Engineer: The target is thioredoxin: MPHTSRAGDVVVVATDDTFDRDVLQQDGPVLVDFWAQWCPPCHMIAPVLADLARERAGTLTVVKLDTDENPVTPANYRVLSLPTLMLFRGGEVVQSLVGARPKARLLAELDEALSW
The starting design is a 65-residue minibinder: SEREEIRRIFKAYLEMARELARRGDVERVFKVFEDMNRFAAENPEFRNEYSEAYDRFYREQMENQ
How does it sit?

Analyst: All structures and binding effects here come from computation, not measurement. On binder helix 2, Val26, Glu27 and Phe30 gather around target Pro102, while Glu34 and Asn37 hydrogen-bond to the target backbone at Ala100 and Leu82, respectively. Binder Ala40, with Arg47, Tyr50 and Tyr54 from helix 3, covers the target's Trp38, Pro40 and Met44.

Engineer: If Y54F goes into the binder, is the predicted complex more or less stable?

Analyst: Less stable. Tyr54 rests against target Pro40 and Met44, and the variant has no reliable placement. Phenylalanine keeps the ring, so the missing hydroxyl may matter.

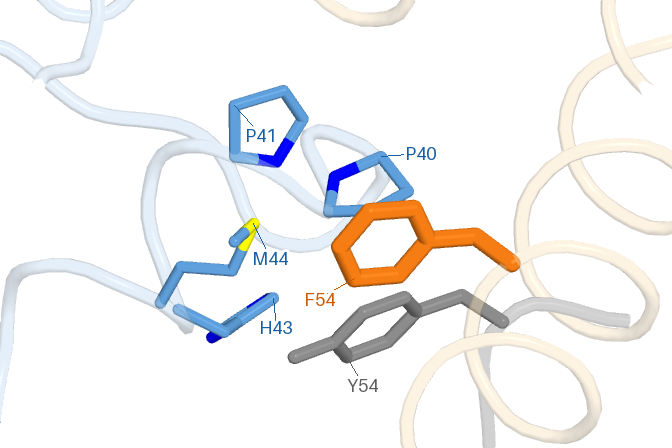
Y54F near target Pro40, Pro41, His43 and Met44, with the old side chain gray, the new one orange and target residues blue. Each close-up shows one of several predicted models, with close polar atoms joined by dashes; the text follows the consensus of the predictions, so the two can differ.

Engineer: Where does V26M stand against the best design so far?

Analyst: Behind it in predicted binding. Val26 touches target Pro102, and with methionine the pose is uncertain. The longer chain may fit poorly there.

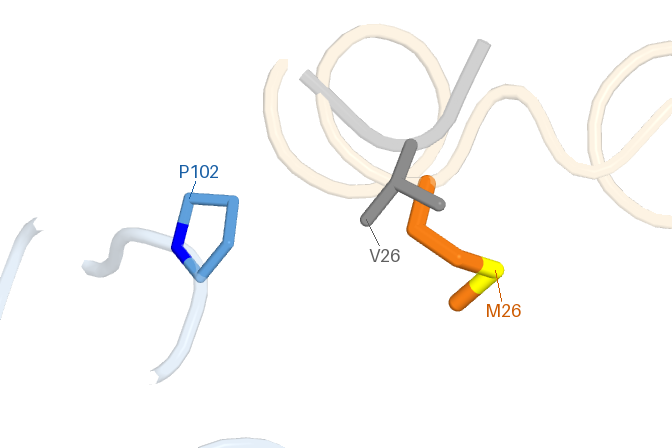
V26M beside target Pro102.

Engineer: Summarise what Y50M does to binding.

Analyst: Predicted binding drops sharply. Tyr50 lies against target Trp38 and Pro40, and the variant cannot be placed with confidence. A flexible chain probably replaces a flat ring badly against those two rings.

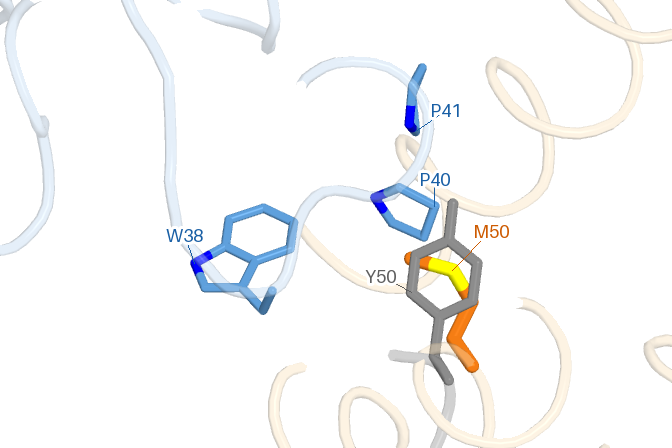
Y50M with target Trp38, Pro40 and Pro41.

Engineer: Does A40I improve the fit at the interface?

Analyst: No, modelled binding is much worse. Binder Ala40 meets target Trp38, where a branched isoleucine may lack room, though there is no dependable pose to confirm it.

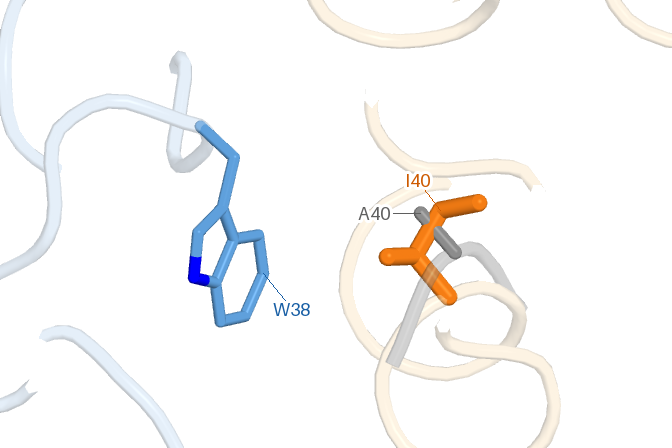
A40I beside target Trp38.

Engineer: Would E34W make the complex more or less stable?

Analyst: Less stable, by prediction. Glu34 touches target Gly99 and bonds to the Ala100 backbone. Tryptophan leaves the placement unsettled, perhaps because its bulk is awkward so near the target's main chain.

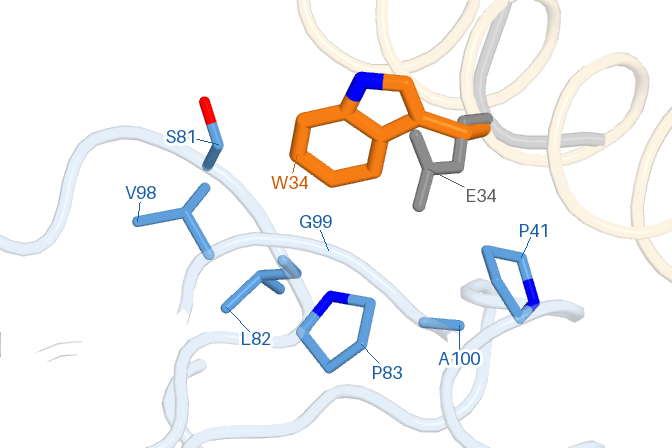
E34W with target residues including Pro41, Leu82, Gly99 and Ala100.

Engineer: How does E27D compare with the best design so far?

Analyst: It is predicted to fall behind. Glu27 contacts target Pro102 and forms a salt bridge with target Arg105. Aspartate keeps the charge but hardly reaches either, suggesting that length matters. A new contact from binder Phe33 to target Pro41 does not compensate.

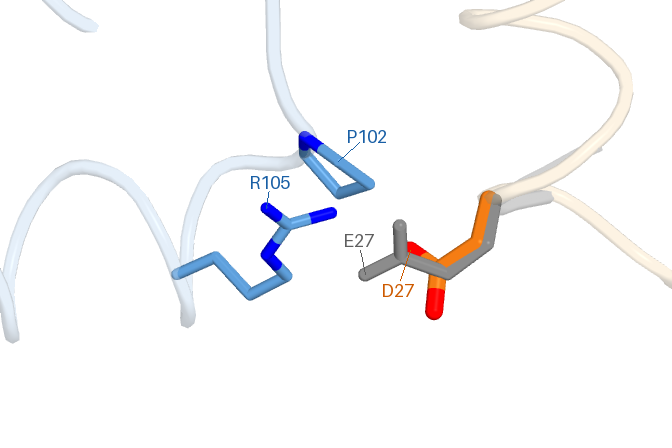
E27D with target Pro102 and Arg105.

Engineer: What is the binding consequence of E34R?

Analyst: Computed binding is about unaltered, so the starting design stays. The binder sits differently, and arginine makes no lasting target contact. Glutamate's backbone hydrogen bond therefore seems dispensable in another pose.

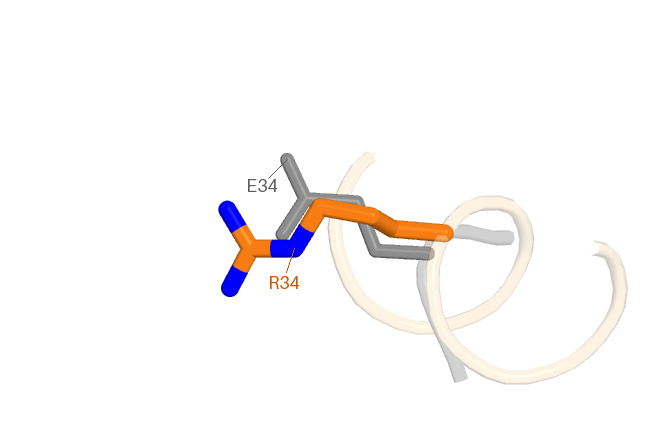
E34R, with the previous binder laid onto the variant's pose.

Engineer: Does R47H make the surfaces more complementary?

Analyst: Predicted binding improves greatly, and R47H is carried forward. Both residues lean on target Trp38, and binder Glu34 gains contact with target Pro41. A compact ring may suit the indole better than a long, mobile arginine.

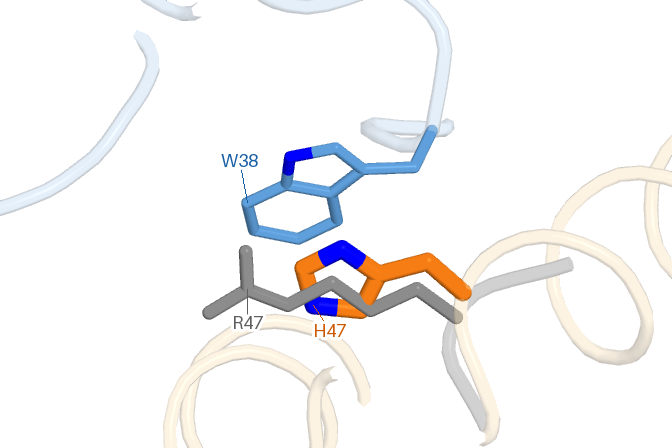
R47H beside target Trp38.

Engineer: With His47 in place, does Y54F make the complex more or less stable?

Analyst: Far less stable in the model. Phenylalanine still meets target Pro40 and Met44, while binder Glu34 loses target Pro41. The hydroxyl again seems useful, though the contacts do not show why.

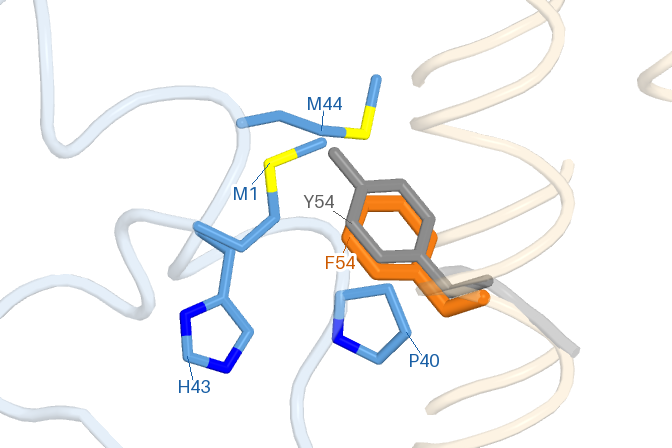
Y54F with target Met1, Pro40, His43 and Met44.

Engineer: Where does I6K stand relative to the R47H design?

Analyst: Ahead in predicted binding, so it is kept. Neither residue at this helix 1 position steadily touches the target, but the pose shifts. Binder Asn37, Ala41 and Ser51 gain packing against target Leu82, Trp38 and Pro40, respectively. Binder Val26 and Glu27 lose their packing with target Pro102, as does binder Phe30 with target Met44. The benefit appears indirect, and its cause is unclear.

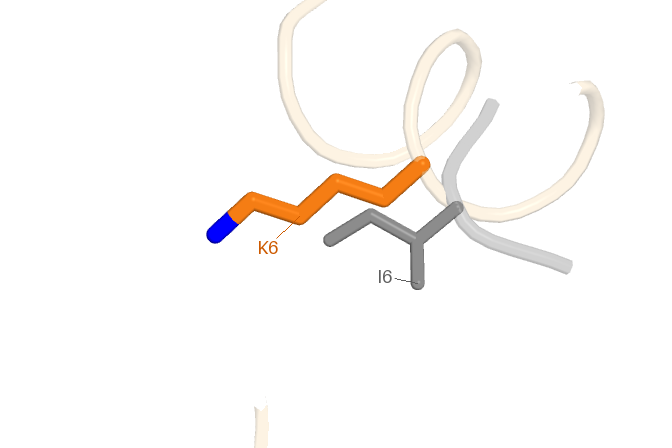
I6K, with the previous binder laid onto the variant's pose.

Engineer: Sum up the effect of Y50L.

Analyst: Expected binding is greatly reduced, with no trustworthy pose. Like methionine, leucine is hydrophobic but not aromatic, which suggests that target Trp38 and Pro40 favor tyrosine's broad face.

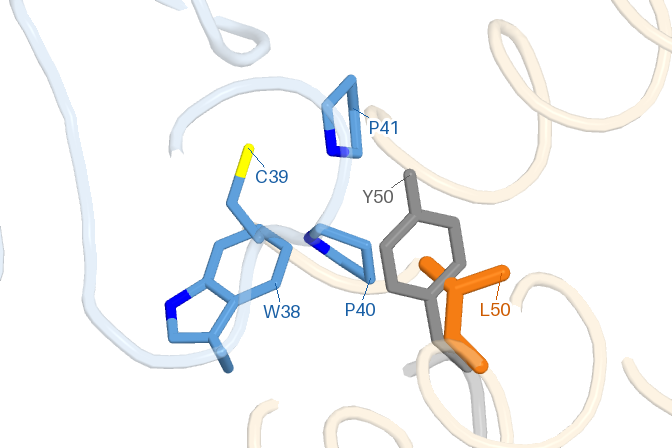
Y50L laid onto the earlier design's pose, with target Trp38, Cys39, Pro40 and Pro41.

Engineer: Does S51Q improve the interface?

Analyst: No, predicted binding worsens greatly. Ser51 on helix 3 touches target Pro40, and glutamine reaches target Trp38 as well. The extra contact does not explain the loss, but accommodating a larger polar group may be costly.

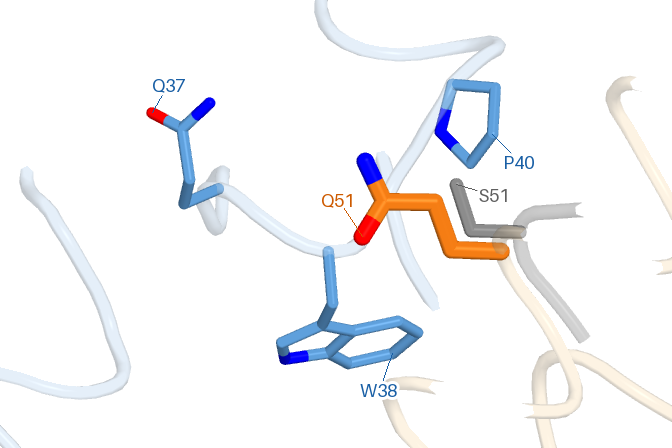
S51Q with target Gln37, Trp38 and Pro40.

Engineer: Is the complex more or less stable with S51D?

Analyst: Much less stable, as computed, and its arrangement is uncertain. Aspartate would bring a charge beside the target's nonpolar Pro40. Both replacements suggest that this spot prefers something as small as serine.

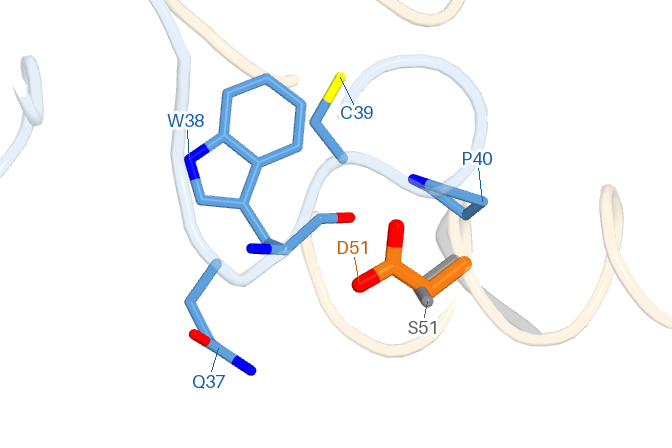
S51D laid onto the earlier design's pose, with target Gln37, Trp38, Cys39 and Pro40.

Engineer: How does R38V rank against the best design so far?

Analyst: Behind it in modelled binding. Binder Arg38, on helix 2, reaches Leu80 in a target loop. Valine only grazes Leu80 and neighbouring Ser81. Lost reach may contribute, as may valine's poor suitability for helices.

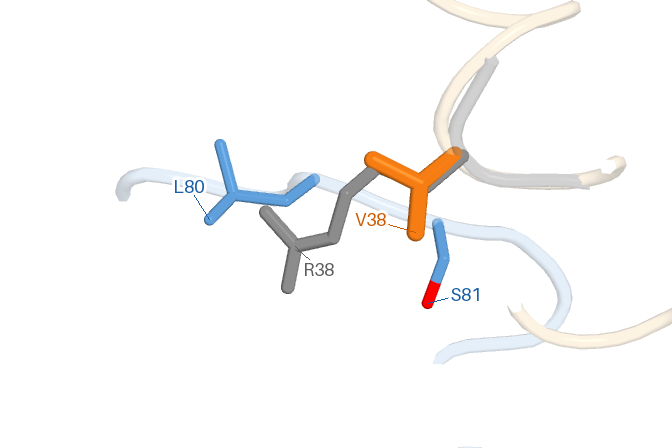
R38V with target Leu80 and Ser81.

Engineer: What does A41F mean for binding?

Analyst: Predicted binding is enhanced, and the substitution is kept. Binder Ala41 touches only target Trp38, whereas phenylalanine also reaches the target loop at Val79, Leu80, Ser81 and Leu82. The ring plausibly fills space that alanine leaves open. Binder Ser51 also gains a hydrogen bond to the Trp38 backbone.

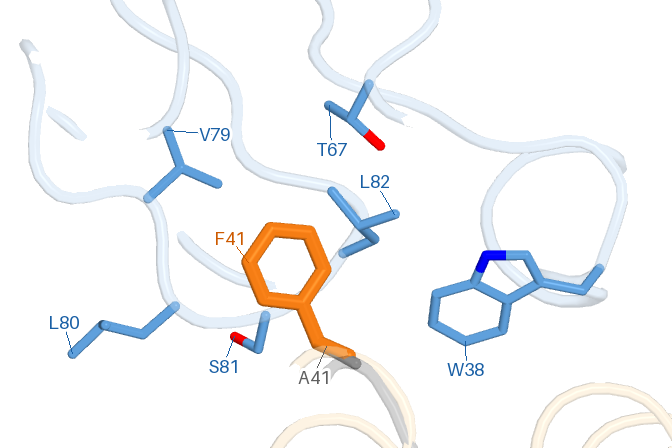
A41F with target Trp38, Thr67, Val79, Leu80, Ser81 and Leu82.

Engineer: Does R38A improve the fit of that design?

Analyst: No, computed binding is about unchanged, and arginine stays. Binder Arg38 now touches target Ser81, while alanine scarcely brushes the loop. The loss at the valine step may thus reflect helix preference, or Phe41 may now make arginine's reach unnecessary.

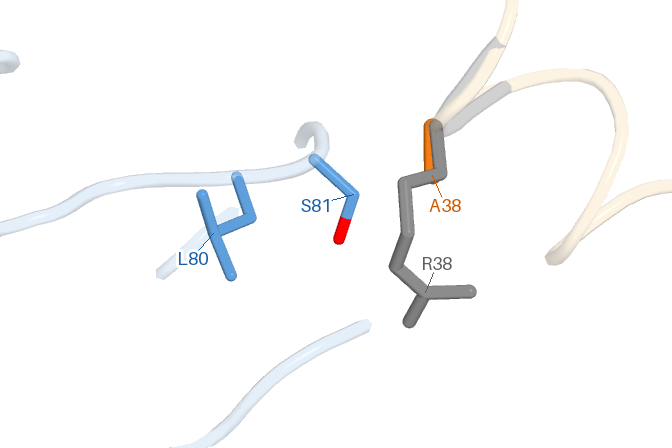
R38A with target Leu80 and Ser81.

Engineer: Which design is best overall?

Analyst: The one carrying R47H, I6K and A41F, which has a confidently modelled interface and is predicted to bind far better than the start: SEREEKRRIFKAYLEMARELARRGDVERVFKVFEDMNRFAFENPEFHNEYSEAYDRFYREQMENQ

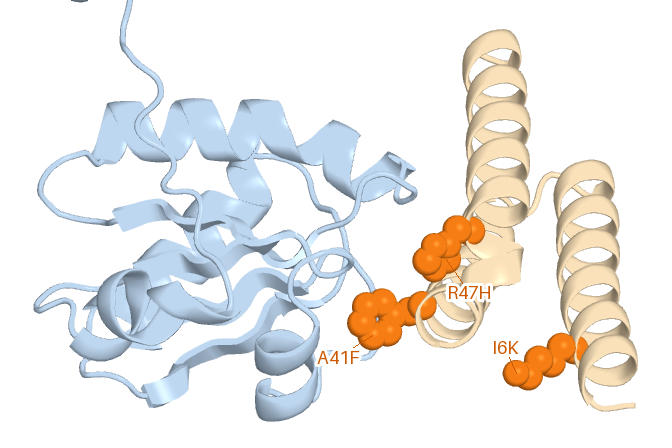
The final complex, with the target pale blue, the binder pale orange and side chains that differ from the start as orange spheres.

Engineer: What does this target want from a binder?

Analyst: The predictions favor surrounding target Trp38 and Pro40 with rings and small residues. Among the binder's rings, Phe41 spans from Trp38 to the nearby loop, His47 contacts and hydrogen-bonds to Trp38, Tyr50 covers both residues, and Tyr54 extends over target Pro40, Pro41 and Met44. Binder Ala40 and Ser51 appear best kept small. Binder Asn37 bonds to the target's Leu82 backbone, while binder Asp55 and Tyr58 touch target Pro40 and Met44, though no step tests these three.

The predictions disfavor aliphatic replacements for binder Tyr50, removing the Tyr54 hydroxyl, and enlarging binder positions 40 or 51. Binder position 38 tolerates alanine once Phe41 is present. Positions outside the interface also deserve attention, since binder Lys6 is favored without any steady target contact.